# Side-chain replacements in a minibinder against a DUF4280 protein

The target was a DUF4280 domain-containing protein from Bacillota.

Target sequence: MSENEFYIVRGAQMVCSCGSHKRRINLPESHGSYVNDKPMMNEGDYLFHVNVPHFGICTSPLNPSGETIYLIAENGQTISGKPCCPLQMGKWMQAKENAIVDGKPALTTVSRLVCGYQNNKGEQGSGDQQDKEGITFITNGQQDT

Starting binder sequence: QYKKMKPTKKQIKAAEKILEKEIKKAKKEAKKKGGKPVPKKSVYIFFQNGDDFYYLKFDIFVN

Structure prediction before any mutation:
Amino acid sequence: MSENEFYIVRGAQMVCSCGSHKRRINLPESHGSYVNDKPMMNEGDYLFHVNVPHFGICTSPLNPSGETIYLIAENGQTISGKPCCPLQMGKWMQAKENAIVDGKPALTTVSRLVCGYQNNKGEQGSGDQQDKEGITFITNGQQDT
Amino acid sequence: QYKKMKPTKKQIKAAEKILEKEIKKAKKEAKKKGGKPVPKKSVYIFFQNGDDFYYLKFDIFVN
């Protein structure tokens, strides 16, 4: 499991447990560290609307937005609902402490980011739900073109 | 190579239907208030093309 841990580069795909769409982590200016000529991410790259785009429609009952947004796919199919309006709760967790990128630990495929409107584990009652909570990576970005 | 995203004809048509519906809602709300101005309402429409978003904001005013 940890032996399959890979560094995250710009363009890695993320999911939010409450989000309708996958998103790619963004880095406007490189930190100066690279894997396969792609810039590496560090735990400081957690700013919504800069590093972490919004995930479309949010299904969280904790999301306080009274607004409705419309998402229209290329074929005209439309969904609507509350916008992703993330509540910033801190930096990326589980970054690799012994791999430094621009003075901060590098992100890997096991790193997680928490939005304050994420699923409330008190509602689950099941054991290992923490592993699935938050904003997590489904690709590392290194193999994308 | 970065490419500029443009909405498709189907996306434009869907957006027009949404706006028409929202204008009808605003007119109905204005009638309930005896023709008094209703609060400004914004309609956010996002065109989703692959991983890219861009949006239009429309403000609706009804007497």
């Amino acid at each position: 499991m940890s032996e399959n841990e890979f560094y995250i580069v710009r363009g890695a795909q993320m999911v939010c447990s409450c989000g309708s769409h996958k998103r790619r982590i963004n880095l406007p200016e490189s930190h100066g560290s690279y894997v396969n000529d792609k810039p590496m991410m560090n735990e400081g790259d957690y700013l919504f609307h800069v590093n972490v785009p919004h995930f479309g429609i949010c299904t969280s009952p904790l999301n306080p937005s009274g607004e409705t947004i419309y998402l229209i796919a290329e074929n005209g199919q439309t969904i609507s609902g509350k916008p992703c309006c993330p509540l910033q709760m801190g930096k990326w967790m589980q970054a690799k402490e012994n791999a430094i990128v621009d003075g901060k630990p590098a992100l890997t495929t096991v790193s997680r980011l928490v939005c304050g409107y994420q699923n409330n584990k008190g509602e689950q009652g099941s054991g290992d739900q923490q592993d699935k909570e938050g904003i997590t990576f489904i690709t590392n970005g290194q193999q994308d073109t | 190579q970065y490419k500029k995203m443009k909405p498709t004809k189907k996306q434009i048509k869907a957006a027009e239907k949404i706006l028409e519906k929202e204008i009808k809602k605003a007119k109905k709300e204005a009638k309930k208030k005896g023709g008094k101005p209703v609060p400004k309402k914004s309609v956010y429409i996002f065109f989703q093309n692959g991983d890219d978003f861009y949006y239009l904001k429309f403000d609706i005013f009804v007497n």

All structures were computed, and the effect of each sequence change was inferred from the predicted interface rather than measured.

## The contacts around target residues 69 to 74

The first mutant changed binder glutamine 11 to asparagine, and predicted binding was greatly reduced. Gln11, in the binder's helix, had hydrogen-bonded to the backbone of target Ile72 and Ala73 and packed against both and Glu74. The mutant could not be placed reliably. Asparagine carries the same amide on a shorter side chain, so it probably lacked the necessary reach.

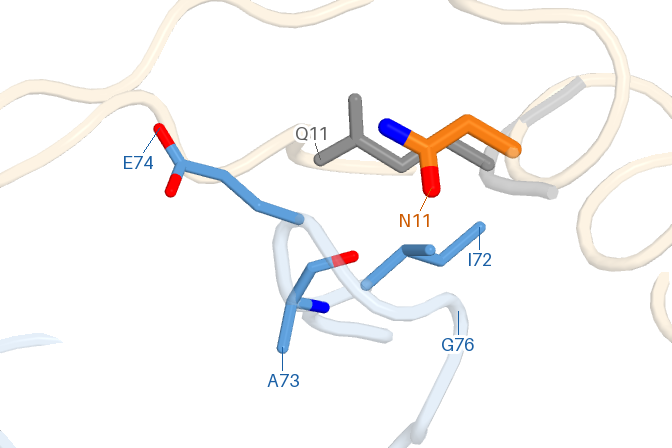
Glutamine 11 to asparagine near target Ile72, Ala73, Glu74 and Gly76, with the old side chain gray, the new one orange and target residues blue. In every panel, a dashed line is a polar contact in that particular model; the discussion ignores those that don't recur across predictions.

Changing isoleucine 45 to tryptophan was also expected to hurt badly. Ile45, in the binder's first strand, had rested against target Ile72, whereas the mutant found no convincing position. The much larger indole ring may have crowded this hydrophobic contact.

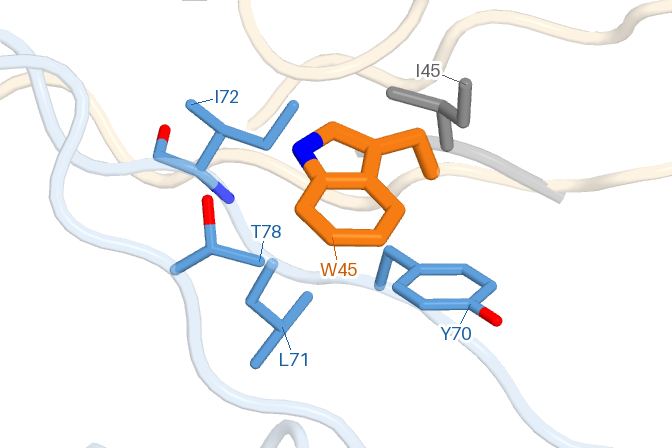
Isoleucine 45 to tryptophan, overlaid on the parent's pose, with target Tyr70, Leu71, Ile72 and Thr78.

With threonine 8 changed to isoleucine, predicted affinity decreased sharply. Thr8, in a binder loop, had touched target Glu74 and hydrogen-bonded to its backbone. The mutant's placement was uncertain, but isoleucine retains the branched shape without the hydroxyl, suggesting that the polar group mattered.

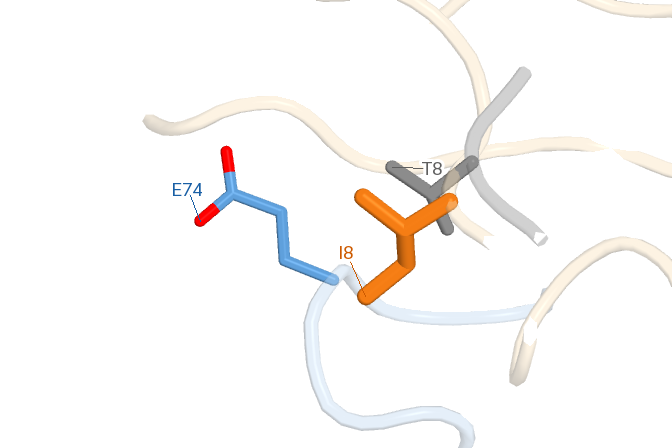
Threonine 8 to isoleucine beside target Glu74.

Replacing phenylalanine 46 with histidine left predicted binding essentially unchanged. Both rings lay against target His54, Ile69 and Leu71, and this residue of the binder's first strand kept its backbone hydrogen bonds to target Tyr70 and Ile72. A smaller, more polar ring apparently sufficed.

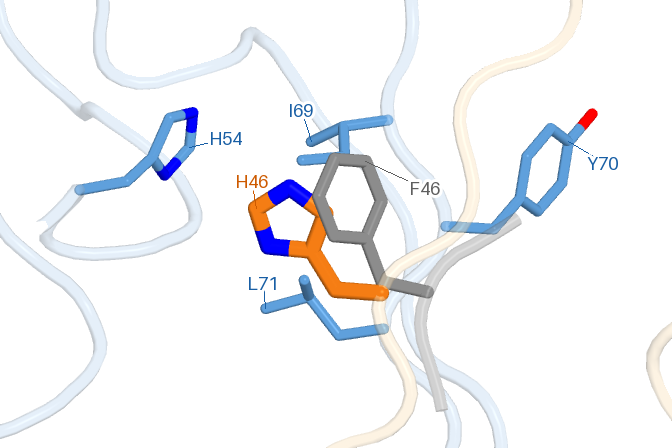
Phenylalanine 46 to histidine among target His54, Ile69, Tyr70 and Leu71.

Isoleucine 18 to methionine made little difference to the modelled interface. Ile18, in the helix, had contacted target Tyr70 and Ile72, while methionine touched only Tyr70. Elsewhere, binder Gln48 and Asn49 lost contacts as Gly50, Asp51 and Asp52 gained polar ones with target Glu74 and Arg23, so the changes may have balanced. The starting design remained the parent sequence.

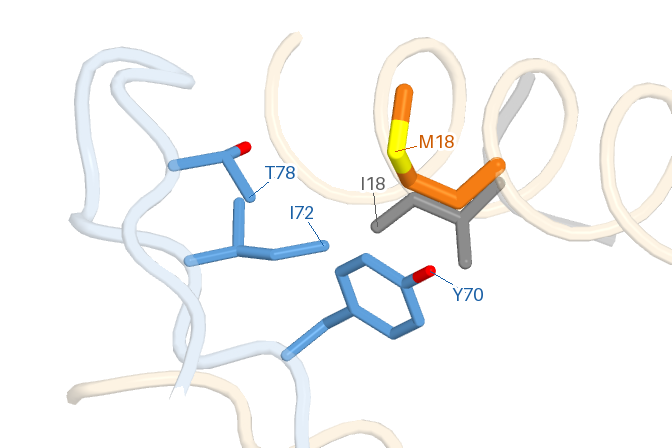
Isoleucine 18 to methionine near target Tyr70, Ile72 and Thr78.

## The binder's strands and their connecting loop

The mutant changing asparagine 49 to aspartate was predicted to bind better and became the parent sequence. Asn49, at the end of the first strand, had packed against target Glu74. Aspartate put a negative charge near that glutamate, which would ordinarily be unfavorable. Binder Gly50 and Asp51 gained backbone hydrogen bonds to target Glu74 and Arg23, and Phe53 took over from Gln48 against target His21, while Gln48 also lost its bond to Arg23. The loop may have settled more favorably, but the same backbone bonds had accompanied Met18 without benefit, so the contacts did not fully explain the gain.

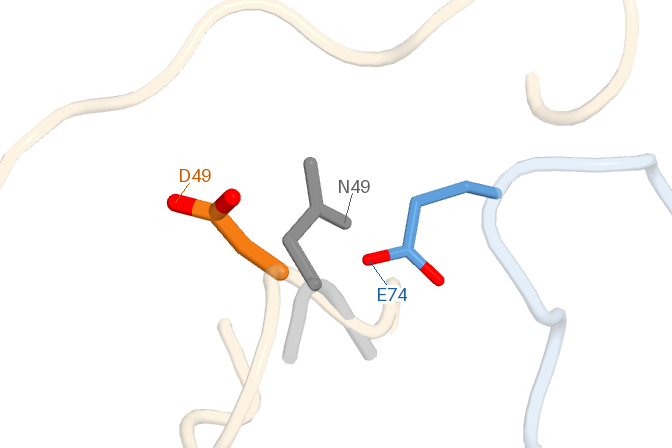
Asparagine 49 to aspartate beside target Glu74.

When phenylalanine 53 was changed to tryptophan, the modelled interface deteriorated. Phe53, in the binder's second strand, had nestled against target His21, Arg23, His54 and Leu71. Tryptophan kept His21 and Leu71 and reached Ile72, but left Arg23 and His54. Binder Asp51 also lost its backbone bond to Arg23. Although Gln48 gained contacts with target Ala73 and Glu74, the larger ring seemed to loosen the hold on Arg23.

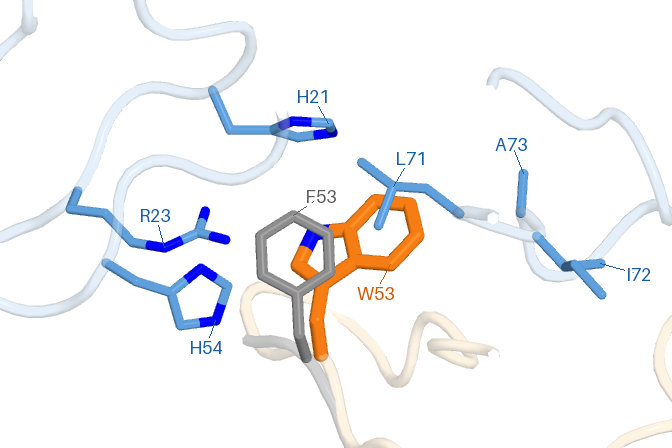
Phenylalanine 53 to tryptophan among target His21, Arg23, His54, Leu71, Ile72 and Ala73.

Proline 39 to valine increased predicted affinity and was carried into the parent sequence. Neither residue, in the first strand, touched the target consistently, so contacts offered no explanation. Valine suits a β-strand and restores the backbone NH that proline lacks, which may have steadied the binder's fold.

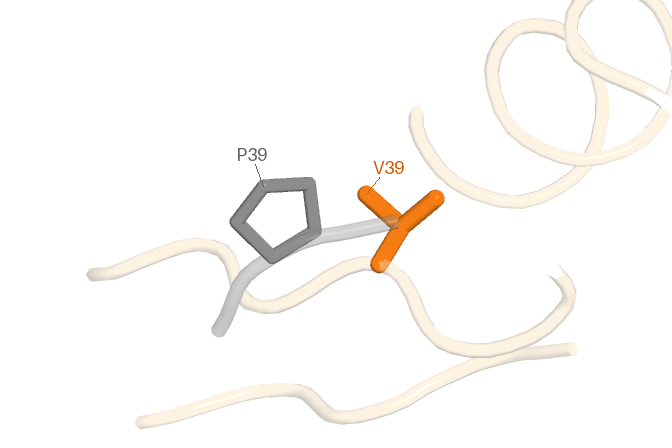
Proline 39 to valine, with the old binder overlaid on the new pose and no target residue close enough to draw.

The next mutant combined glutamine 11 to tyrosine, glutamine 48 to leucine, glycine 50 to asparagine and aspartate 52 to serine, and was predicted to bind far worse. No dependable pose emerged. In the parent, Gln48 and Gly50 had bonded through their backbones to target Ile72 and Glu74, while Asp52 only grazed target Arg23. Losing the amide of Gln11 or the flexibility of Gly50 could have been responsible, but the effects could not be separated.

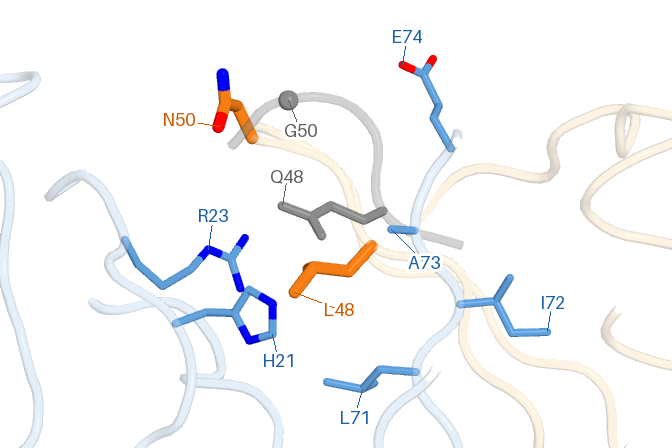
Glutamine 48 to leucine and glycine 50 to asparagine, with target His21, Arg23, Leu71, Ile72, Ala73 and Glu74.

Changing phenylalanine 47 to tyrosine greatly reduced predicted binding. Both rings, on the first strand, packed against target Ile72, but the binder's pose shifted. The added hydroxyl may have been difficult to accommodate in these hydrophobic surroundings.

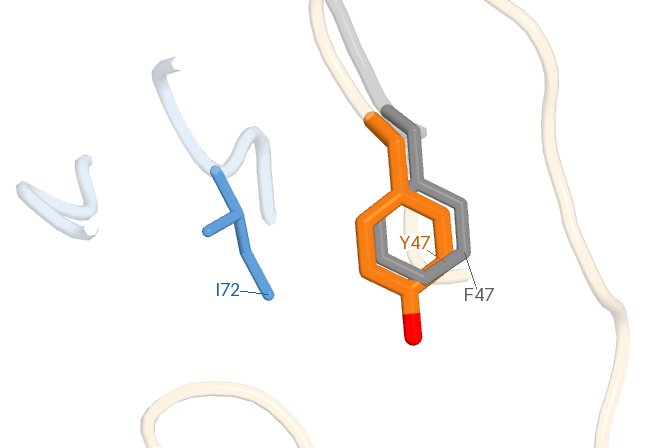
Phenylalanine 47 to tyrosine beside target Ile72.

Phenylalanine 53 to aspartate was expected to hurt severely. Aspartate formed a salt bridge with target Arg23 but gave up all of the ring's packing, and binder Asp51 again lost its backbone bond to Arg23. Despite new contacts from binder Glu22 and Gln48, a charge pair appeared to be a poor substitute for nonpolar cover over this patch.

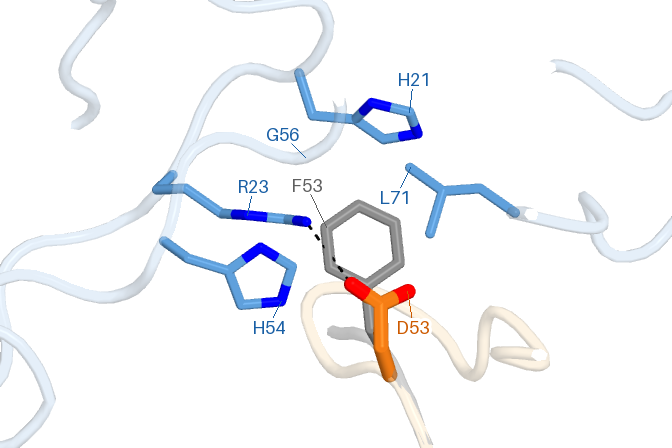
Phenylalanine 53 to aspartate among target His21, Arg23, His54, Gly56 and Leu71.

## The surfaces around target Tyr70 and Arg23

Predicted affinity fell steeply when isoleucine 18 to arginine, lysine 21 to alanine, glutamate 22 to aspartate and isoleucine 45 to valine were introduced together. The binder's position became uncertain. Ile18 and Ile45 had covered target Ile72, while Ile18 packed on, Glu22 hydrogen-bonded to and Lys21 brushed target Tyr70. Adding a charge to this patch while shortening its other partners plausibly disrupted it, though no single replacement could be blamed.

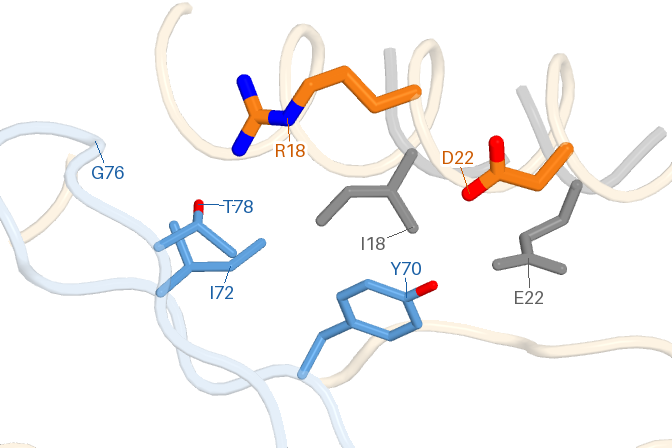
Isoleucine 18 to arginine and glutamate 22 to aspartate, overlaid on the parent's pose, with target Tyr70, Ile72, Gly76 and Thr78.

Phenylalanine 53 to tryptophan was tried again, now alongside Val39, and the modelled interface deteriorated markedly. As before, the indole lay against target His21, Leu71 and Ile72, away from Arg23 and His54. This time binder Asp51 lost both its backbone bond to target Arg23 and its salt bridge with target Arg24, which may account for the heavier penalty.

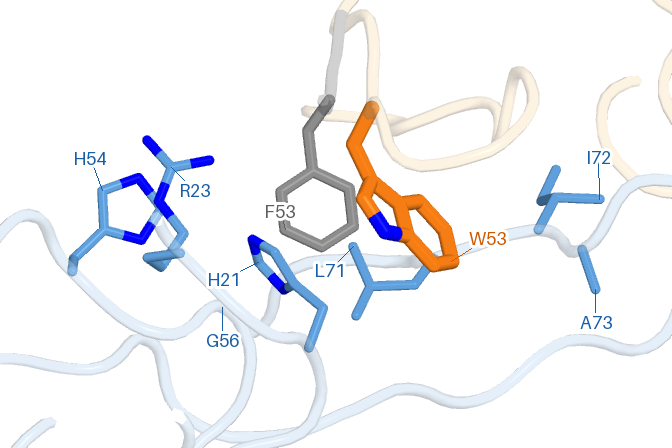
Phenylalanine 53 to tryptophan among target His21, Arg23, His54, Gly56, Leu71, Ile72 and Ala73.

A mutant carrying glutamine 11 to glutamate, glutamate 22 to arginine, aspartate 51 to tyrosine and phenylalanine 53 to leucine was predicted to bind much worse. It yielded no trustworthy arrangement. Glutamate cannot ordinarily donate hydrogen bonds as Gln11 could, and tyrosine could not reproduce the salt bridge from Asp51 to target Arg24. The partner of target Tyr70 at position 22 was also reversed in charge, leaving several possible causes.

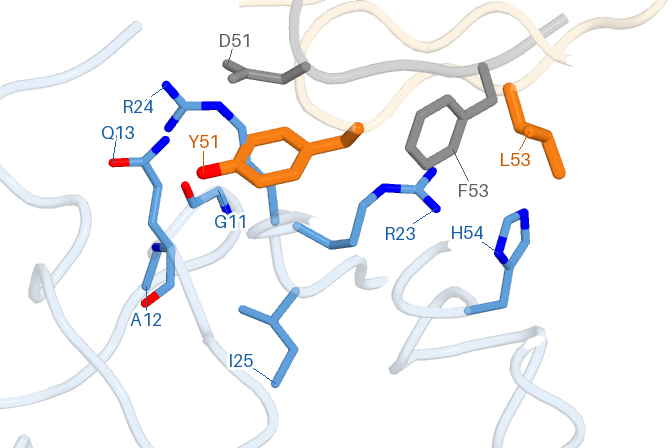
Phenylalanine 53 to leucine and aspartate 51 to tyrosine, overlaid on the parent's pose, with target Gly11, Ala12, Gln13, Arg23, Arg24, Ile25 and His54.

With methionine 5 to tyrosine, phenylalanine 46 to tyrosine, phenylalanine 53 to leucine and leucine 56 to arginine, the modelled interface improved, and this mutant became the parent sequence. Position 5, in a loop, and position 56, in the second strand, made no lasting target contact before or after. Leu53 kept target His21, Arg23 and Leu71 but released His54. Tyr46 touched His54 and Ile69, where the parent's phenylalanine had touched Ile69 and Leu71. Binder Asp51 gained a hydrogen bond to target Gln13 and packing on target Lys22, and Gln48 returned to His21. Tyr46 and Leu53 may have shared this surface more comfortably, although no replacement could be credited alone. Leu53 was evidently tolerable, so it was unlikely to explain the preceding mutant's decline by itself.

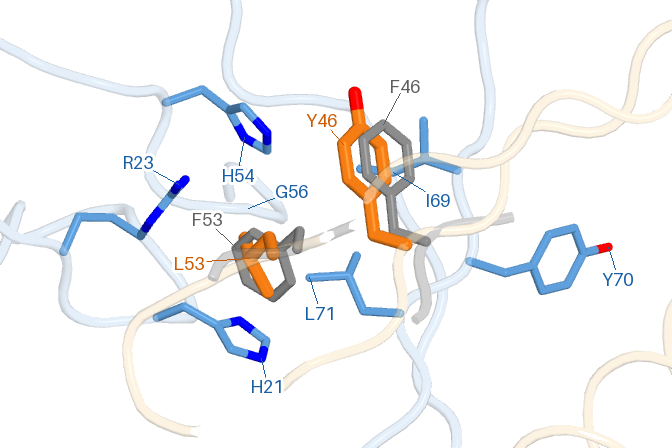
Phenylalanine 46 to tyrosine and phenylalanine 53 to leucine, with target His21, Arg23, His54, Gly56, Ile69, Tyr70 and Leu71.

## Along the binder's helix

Changing binder lysine 24 to arginine left predicted affinity about the same. Neither side chain engaged the target steadily, and the positive charge was conserved.

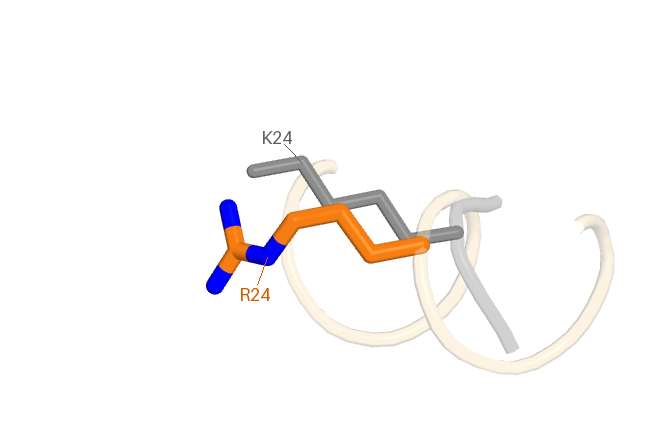
Binder lysine 24 to arginine, with no target residue close enough to draw.

Together, alanine 14 to serine, alanine 15 to glycine, isoleucine 18 to serine and tyrosine 46 to phenylalanine greatly reduced predicted binding. The complex could not be modelled with confidence. Ala14 had packed against target Ile72 and Gly76, Ala15 had skimmed Ile72, and Ile18 had covered Tyr70 and Ile72. Serine and glycine offer less nonpolar surface and favor helices less. Since Phe46 had served in earlier parents, the helix replacements were the likelier cause, though none was isolated.

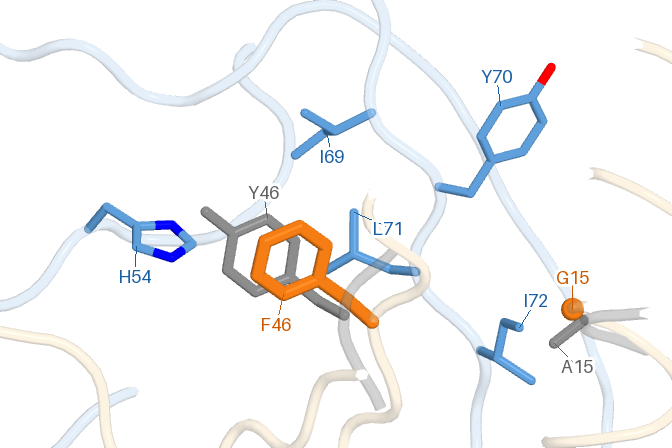
Tyrosine 46 to phenylalanine and alanine 15 to glycine, overlaid on the parent's pose, with target His54, Ile69, Tyr70, Leu71 and Ile72.

Isoleucine 12 to alanine was expected neither to help nor to hurt appreciably. Both residues stayed clear of the target, and alanine probably preserved the helix.

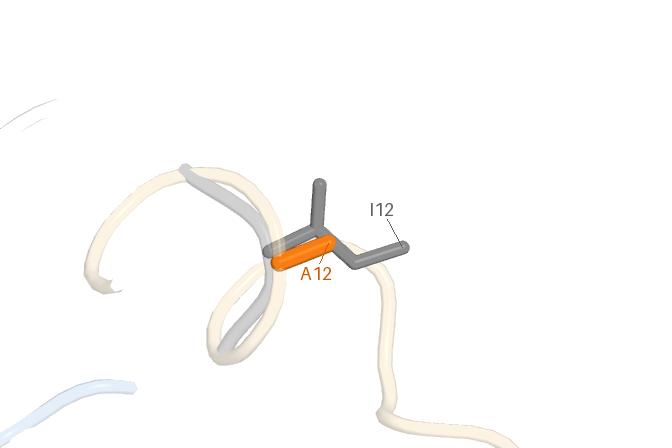
Isoleucine 12 to alanine, with no target residue close enough to draw.

For binder lysine 21 to arginine, predicted binding was again little changed. Lysine had no persistent contact in this parent, and arginine only grazed target Tyr70, apparently too lightly to matter. The parent sequence was retained.

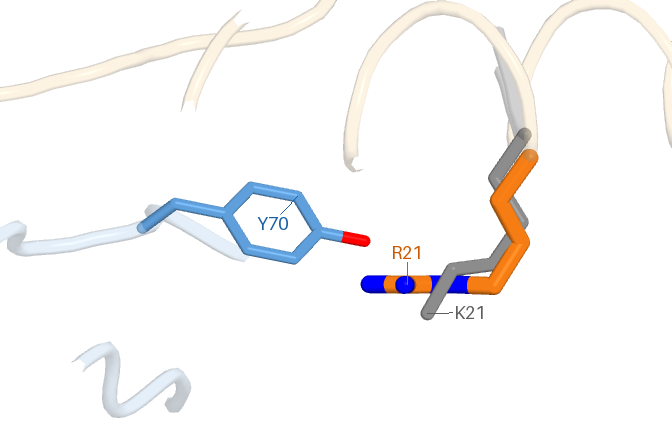
Binder lysine 21 to arginine near target Tyr70.

## The interface as a whole

The best design carried Tyr5, Val39, Tyr46, Asp49, Leu53 and Arg56. Its interface was modelled with confidence, and it was predicted to bind far better than the starting design.

Final binder sequence: QYKKYKPTKKQIKAAEKILEKEIKKAKKEAKKKGGKPVVKKSVYIYFQDGDDLYYRKFDIFVN

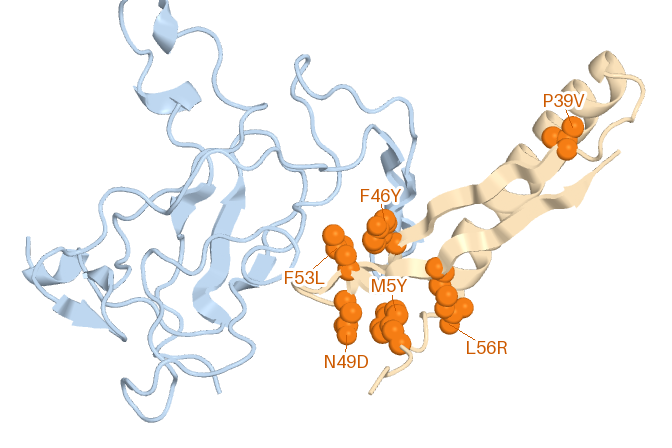
The final complex, with the target pale blue, the binder pale orange and side chains that differ from the start as orange spheres.

The predictions favored a binder that paired a strand with the target's, through backbone hydrogen bonds from positions 44, 46 and 48 to target Tyr70 and Ile72. They favored nonpolar cover around target Ile72 from binder Ala14, Ile18, Ile45 and Phe47, with Gln11 and Thr8 bonding to the target backbone from Ile72 to Glu74. Position 46 accepted several aromatic rings, and position 18 tolerated methionine.

Beside target His21, Arg23 and Leu71, the models preferred a moderately sized hydrophobic residue at position 53, either phenylalanine or leucine. The best design also kept Gly50 and an Asp51 paired with target Arg24, and it benefited from Asp49 and Val39 for reasons that may have been conformational.

The predictions argued against shortening Gln11, removing the hydroxyl of Thr8, putting tryptophan at position 45 or 53, adding a hydroxyl to Phe47, and trading the nonpolar packing at position 53 for a salt bridge.